Mutations of a minibinder against a lysozyme inhibitor LprI-like protein

Target sequence: MTRPTAACVLIAVMAAPMALSQDLNCENPTTQVEMTGCAAKQYEAADVDLNLAYGLARDMAARLDESLAEGQTASVILLRDAQRAWIDYRDQACSVESTLARGGSMQSQLFYICLERLTRQRTEDLRLFGEVN

Starting binder sequence: MKKYNELSEEDQEEVFAAADEEYEGIPGGLSAYVFWIFLSVKDPFEFVEELKRIRAEGLDDREIIERLKEFLKDDEEMLEYLDRVEESWFGY

Modelled complex:
């Protein structure tokens, strides 16, 4: 009856459509669709963590802006602009890496693996900023 | 109309390869969410045709999400998923 797996199903990474009933075998993927889909799922989990870390960083930037002097650019603006530039960099860098598999069915898989890696790195940097005492 | 996992192996290979070619027209990380939609829609061949139209029109990320909402307007579960994708993708 109730099982908590409901909590796992409600983890925002995949959102409410866990009722989509499309299960991929990510413990032992054996087809290309499984390998690519599981890499996409890992990136989506990293993206959720990135968004949470950005929220913490934004809260810190807002606190710093409470003492913003006339003529200073707000920390929240600098953070937003940096994040937008970083997203563009990440996507282009991972597009380059994916060309190692260009012409084959693994290209999207390599792209998502790269996206996950760079997204987790950025998440850590955002957490360090957001947790400064 | 058959979802991806209900197709024959031959049709799965065909439509998967066709979809994979179109992801380059979708902004980087957004394509991961579009891939999940592809696995879940009731007609993956028609979905690929919609991805081709999106790519041909050169749409940006916000326009792509709006177009996907219109394509999926009769699928309430997918619309709820797209709302969450939109919230996550544009949270900056």
């Amino acid at each position: 009856m109730t099982r908590p797996t409901a909590a796992c199903v409600l983890i925002a990474v995949m959102a409410a459509p866990m009722a989509l009933s499309q299960d991929l075998n990510c413990e032992n993927p054996t087809t290309q669709v499984e390998m690519t889909g599981c890499a996409a799922k890992q990136y989506e989990a990293a993206d959720v963590d990135l968004n949470l870390a950005y929220g913490l960083a934004r809260d810190m930037a807002a606190r710093l802006d409470e003492s913003l002097a006339e003529g200073q650019t707000a920390s929240v603006i600098l953070l937003r602009d940096a994040q937008r530039a970083w997203i563009d960099y990440r996507d282009q860098a991972c597009s380059v890496e994916s060309t190692l598999a260009r012409g084959g069915s693994m290209q999207s898989q390599l792209f998502y693996i790269c996206l996950e890696r760079l997204t987790r790195q950025r998440t850590e940097d955002l957490r360090l900023f957001g947790e400064v005492n | 109309m058959k979802k991806y996992n209900e197709l024959s192996e031959e049709d799965q290979e065909e439509v998967f390869a066709a979809a994979d070619e179109e992801y380059e027209g979708i902004p980087g990380g957004l394509s991961a969410y579009v891939f999940w939609i592809f696995l879940s829609v009731k007609d993956p061949f028609e979905f690929v045709e919609e991805l081709k139209r999106i790519r041909a029109e050169g749409l940006d990320d916000r326009e792509i999400i709006e177009r996907l909402k219109e394509f999926l307007k009769d699928d309430e579960e997918m619309l709820e998923y797209l709302d969450r994708v939109e919230e996550s993708w544009f949270g900056y």

The target was a lysozyme inhibitor LprI-like N-terminal domain-containing protein from Alphaproteobacteria, and the 92-residue minibinder covered a mostly helical site on it. In binder helix 2, S31, A32, Y33 and F35 met target T36, G37, A40, Y43, E44, D47 and Y112, while W36 and L39 lay against the target loop carrying L20, Q22 and L24. On one flank, binder Y4, F16 and D20 reached target Q32, V33 and S108. Elsewhere, M78 and S88 of binder helix 5 and the terminal Y92 met target L20, D47, N51, Y54, Q83 and I87.

All structures and effects on binding were computed predictions, not measurements. Each mutant was made from the best design so far, called the template, and compared with it.

1. With F35→W in place, the binder was predicted to underperform the template. F35, in helix 2, had rested on target T36 and G37, and the mutant could not be placed reliably on the target. The larger indole may not have fitted so close to the target helix.

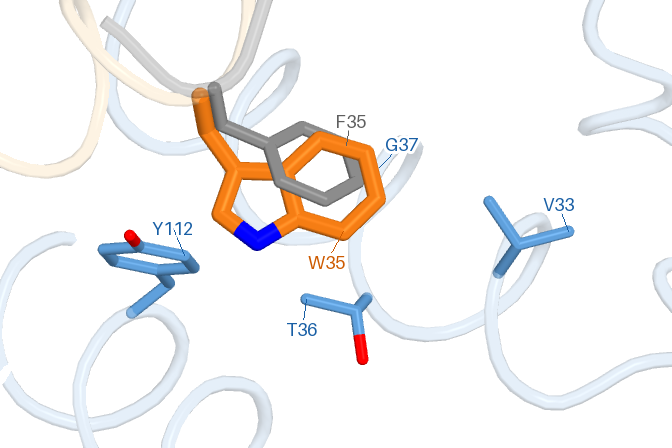
F35→W beside target V33, T36, G37 and Y112, with the old side chain in gray, the new one in orange and target residues in blue. The close-ups each come from a single predicted structure, whose polar contacts are dashed; the description keeps to bonds found in a majority of the models.

2. The P27→Y mutant was no different from the template in modelled binding. Neither residue at this loop position held a lasting contact with the target. Binder E24 gained a salt bridge to target R102 and a hydrogen bond to target Q107 without evident benefit, and the mutation was not kept.

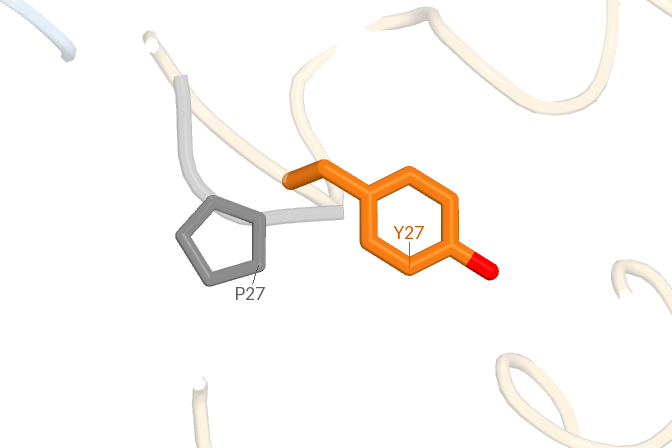
P27→Y, with no target residue near enough to be drawn.

3. For the mutant combining F35→T and Y92→T, the predicted strength of binding shrank. F35 had covered target T36 and G37, while Y92 had hydrogen-bonded to target N51 and lain against Y54, Q83 and I87. No dependable binding arrangement emerged. Threonine probably replaced too little of the aromatic surface, but the cost could not be assigned to either position.

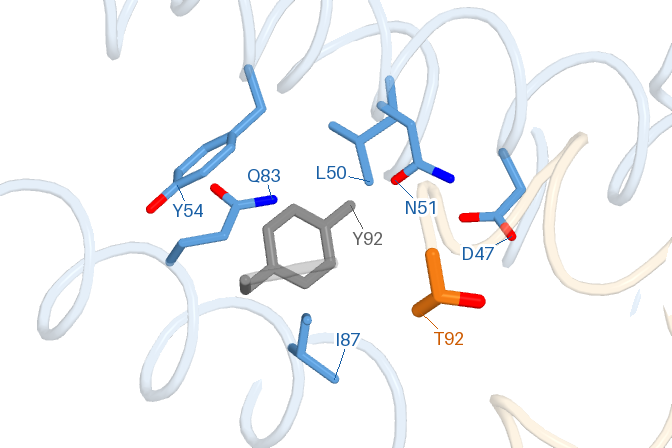
Y92→T, overlaid on the template's pose, with target D47, L50, N51, Y54, Q83 and I87.

4. Under G29→L, interaction with the target was expected to be disfavoured. G29, in helix 2, had grazed target Y43, R90, D91 and L115, and the mutant's position on the target was uncertain. Glycine allows a close backbone approach, which a leucine side chain may have obstructed.

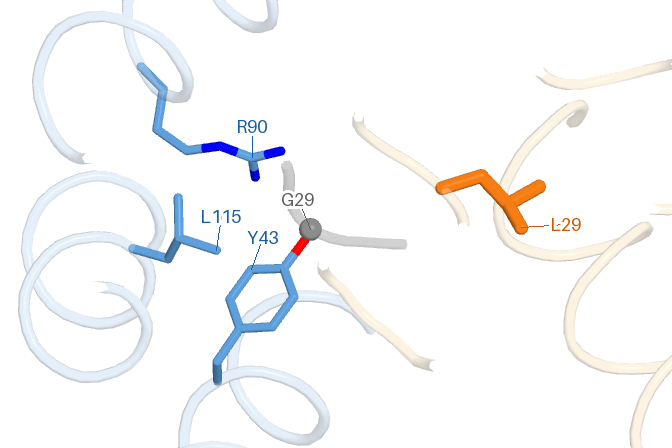
G29→L, overlaid on the template's pose, with target Y43, R90 and L115.

5. With D20→N and S40→K in place, the binder appeared to match the template in predicted binding. In helix 1, N20 kept the hydrogen bond to target S108, suggesting that it needed no negative charge. In helix 2, S40 had brushed target L20 and Q22, and K40 brushed only L20. Neither mutation was retained.

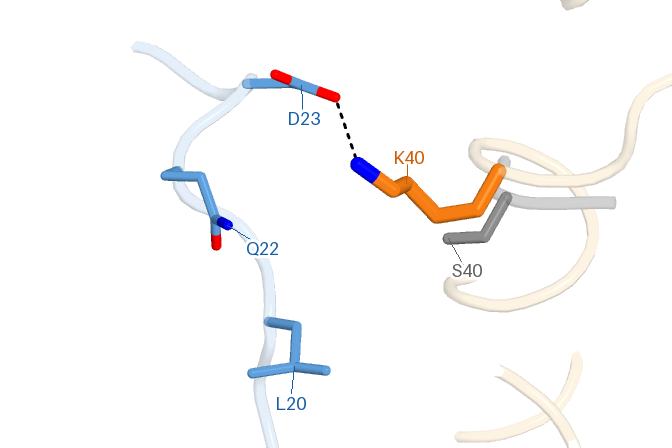
S40→K beside target L20, Q22 and D23.

6. The F16→N mutant was computed to bind about as well as the template. F16, in helix 1, had packed against target Q32 and V33. Asparagine only skimmed V33, and the hydrogen bond from binder D20 to target S108 disappeared, so these flanking contacts seemed to contribute little. The template was unchanged.

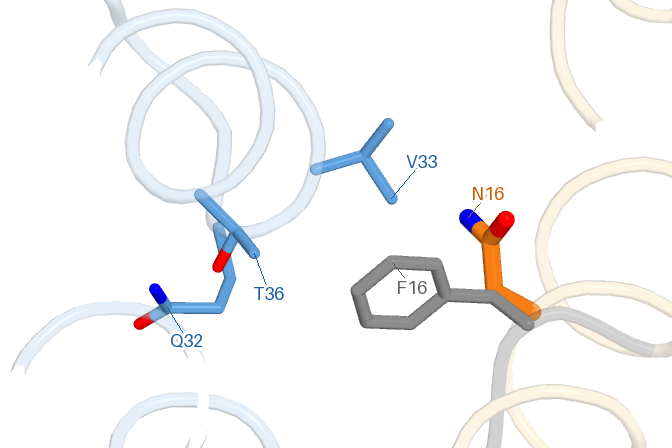
F16→N beside target Q32, V33 and T36.

7. For the Y23→L mutant, the predicted strength of binding grew. Both residues at this helix 1 position made only glancing contact with target S108 and Y112, so the contacts did not explain the gain. The mutant became the template.

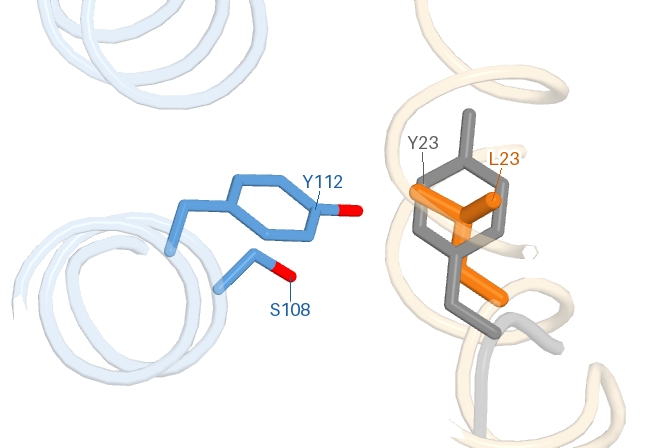
Y23→L beside target S108 and Y112.

8. Under Y33→F, the modelled interaction was essentially unaffected. Y33, in helix 2, had lain against target E44 and hydrogen-bonded to D47. Phenylalanine gave up that bond but packed against target Y43 and E44, suggesting that the hydroxyl was dispensable. Tyrosine stayed in the template.

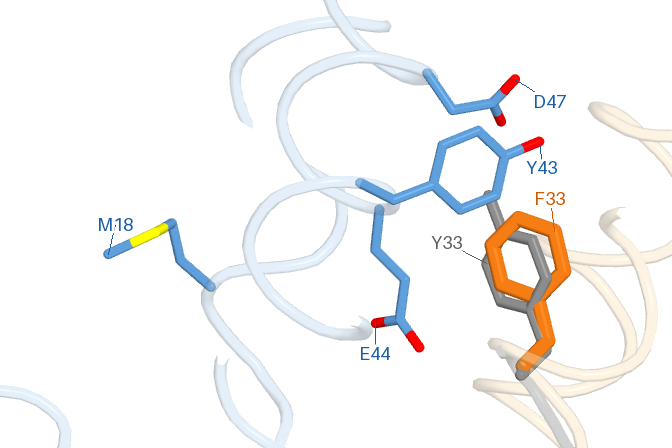
Y33→F beside target M18, Y43, E44 and D47.

9. With W36→L in place, the binder was predicted to outbind the template by a wide margin. W36, in helix 2, had leaned on target L20, Q22, L24 and K41. Leucine sat instead on A40, K41 and E44 of the target helix and formed a backbone hydrogen bond with target Q22. Binder S40 also gained a hydrogen bond to Q22, and binder E77 one to the backbone of target S21. The smaller hydrophobic side chain probably let the target loop settle within reach of these polar partners. The mutation was carried forward with Y23→L.

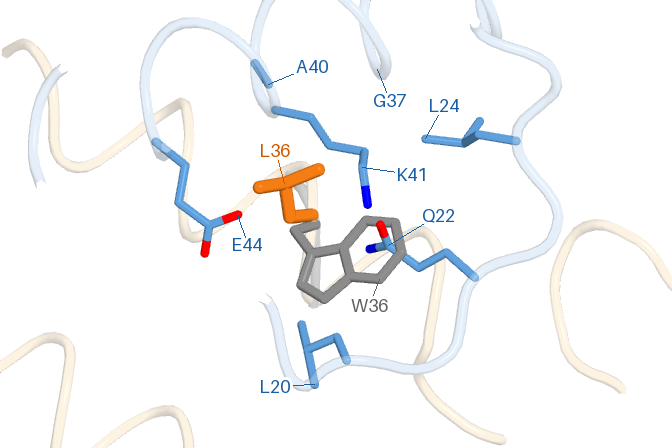
W36→L among target L20, Q22, L24, G37, A40, K41 and E44.

10. The E87→I mutant was comparable to the template in predicted affinity. Neither side chain at this helix 5 position engaged the target consistently, so the added hydrophobic surface apparently had no partner. Binder E77 lost its packing against target L20, and the mutation was set aside.

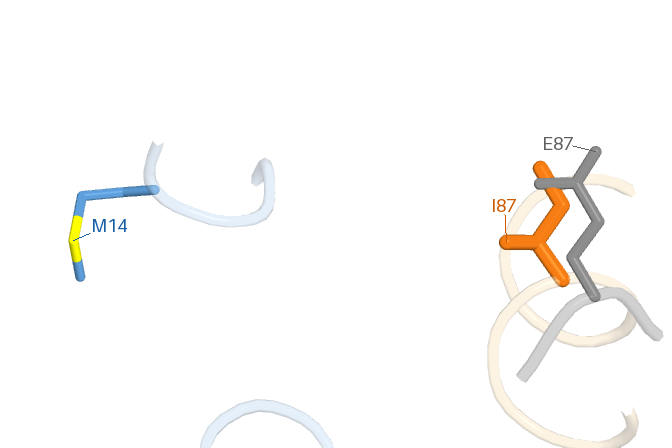
E87→I near target M14.

11. For the G29→I mutant, the computed strength of binding fell. Where glycine had lightly touched target Y43, R90, D91, F111 and L115, isoleucine made a backbone hydrogen bond with D91. Binder S31 and F35 gained packing against target Y112, but binder E77 lost its contacts with target L20 and S21. As with leucine, bulk here may have disturbed how the binder was seated.

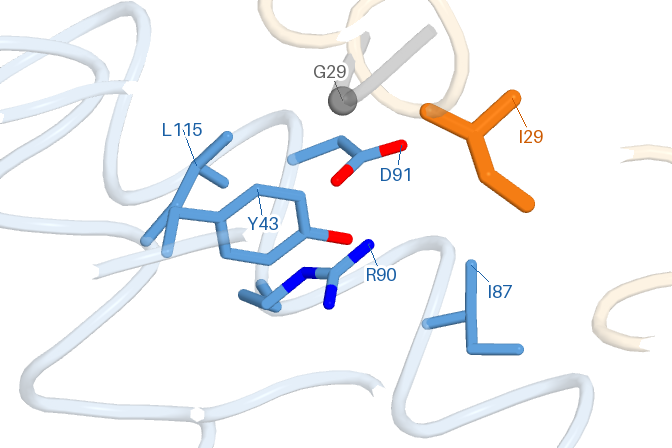
G29→I beside target Y43, I87, R90, D91 and L115.

12. Under Y81→R, binding was predicted to be disfavoured. Y81, in helix 5, had both packed against target L20 and hydrogen-bonded to E44. Arginine formed a salt bridge with E44 but no longer covered L20. Although binder L36 gained contact with target G37, binder L36 and S40 lost their hydrogen bonds to target Q22, and binder E77 its packing on L20. The ring seemed to support the target loop in a way that a charge pair could not replace.

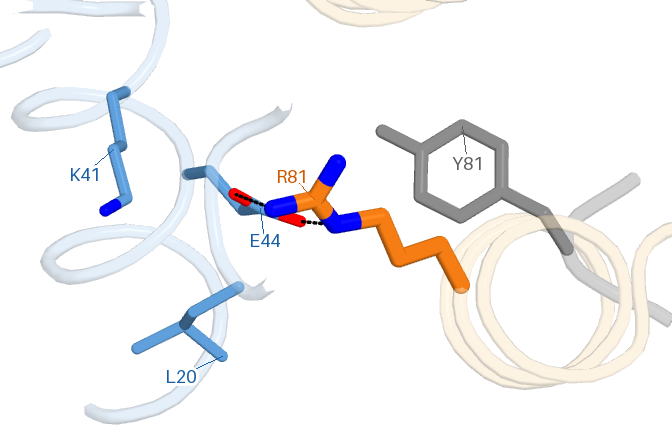
Y81→R beside target L20, K41 and E44.

13. With E77→D in place, the binder was expected to match the template. E77, in helix 5, had touched target L20 and hydrogen-bonded to the backbone of S21. The shorter aspartate maintained neither contact, which implied that both were minor. Glutamate was kept.

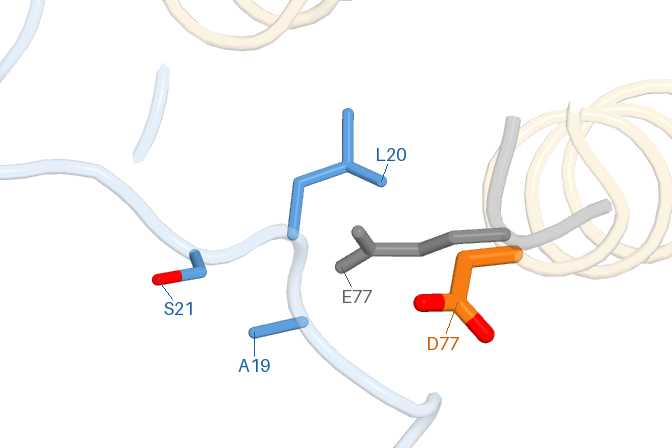
E77→D beside target A19, L20 and S21.

14. The L39→V mutant was much like the template in modelled binding. Valine preserved this helix 2 position's contact with target L24. Binder L36 and S40 lost their hydrogen bonds to target Q22, perhaps offset by new packing of binder F35 on target Y112 and binder L36 on target G37. The mutation was not adopted.

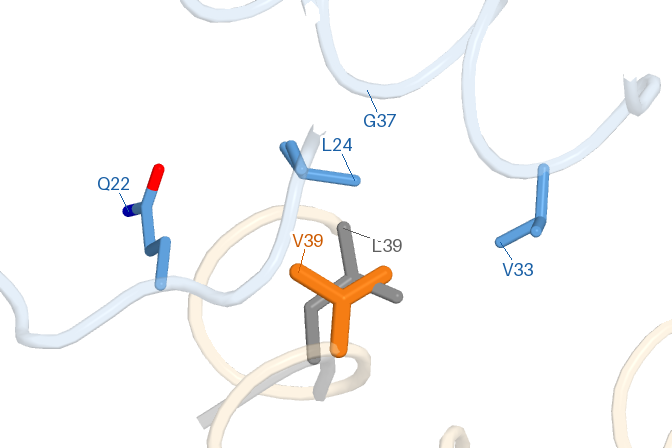
L39→V beside target Q22, L24, V33 and G37.

15. For the M78→T mutant, the predicted strength of binding shrank sharply. Both residues packed against target L20, so the contacts did not account for the loss. A short, polar, β-branched residue may have supported helix 5 and its packing less well than methionine.

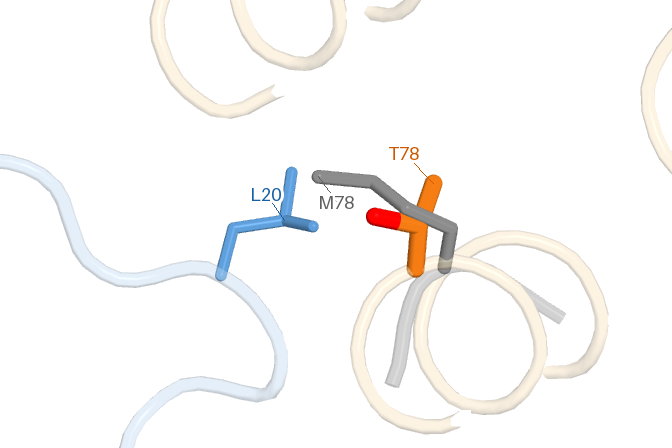
M78→T beside target L20.

16. Under E87→L, the computed interaction was largely unaffected. Like glutamate and isoleucine, leucine found no stable target contact from this helix 5 position. Binder R84 gained a hydrogen bond to the backbone of target M18 to no clear effect, and the template stood.

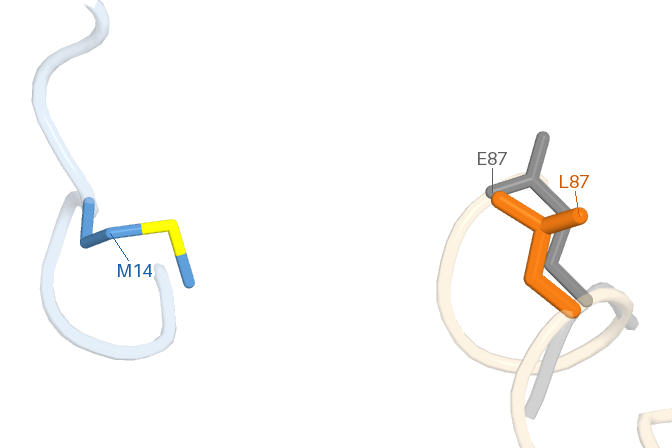
E87→L near target M14.

17. With S88→V and W89→L in place, the binder was predicted to outbind the template. In helix 5, S88 had hydrogen-bonded to target D47 and N51, whereas valine packed against target M18 and D47 and made a backbone hydrogen bond with N51. W89 had grazed target Y43, R90 and D91, and leucine grazed only D47. Binder V85 gained packing against target M18, and binder Y92 against target L50. Broader nonpolar contact was a plausible cause, although neither mutation was tested alone. Both were kept.

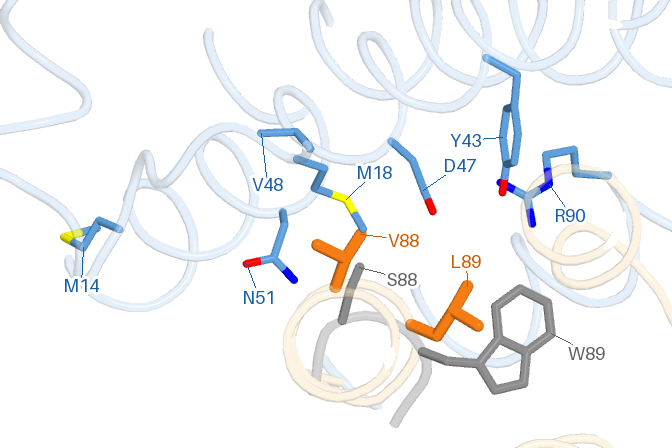
S88→V and W89→L with target M14, M18, Y43, D47, V48, N51 and R90.

The best design carried Y23→L, W36→L, S88→V and W89→L. It was predicted to bind far better than the starting binder, and its interface was modelled with confidence.

Final binder sequence: MKKYNELSEEDQEEVFAAADEELEGIPGGLSAYVFLIFLSVKDPFEFVEELKRIRAEGLDDREIIERLKEFLKDDEEMLEYLDRVEEVLFGY

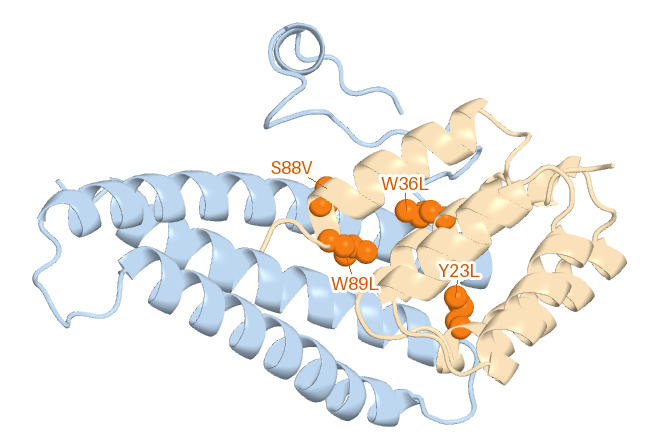
The final complex, with the target in pale blue, the binder in pale orange and the side chains that differ from the start as orange spheres.

The predictions favoured an interface carried by binder helices 2 and 5. In helix 2, this meant glycine at 29, phenylalanine at 35 against target T36 and G37, and especially leucine rather than tryptophan at 36, between the target helix and the Q22 loop. Tyrosine or phenylalanine served at 33, and leucine or valine at 39. Binder S31 and A32 contacted target Y112 but were never varied. In helix 5, the predictions favoured methionine at 78 and tyrosine at 81 against target L20, with the tyrosine also bonding to target E44, and the pair V88 and L89, with the valine on target M18. Leucine was preferred to tyrosine at 23 in helix 1.

The changes to avoid, on these predictions, were bulky residues at binder position 29, tryptophan at 35 or 36, threonine at 78, arginine at 81, and threonine at 35 and 92 together. The substitutions tried at 16, 20, 27, 40, 77 and 87 made little difference. Overall, well-sized nonpolar side chains appeared to matter more to modelled binding than an extra salt bridge or a peripheral hydrogen bond.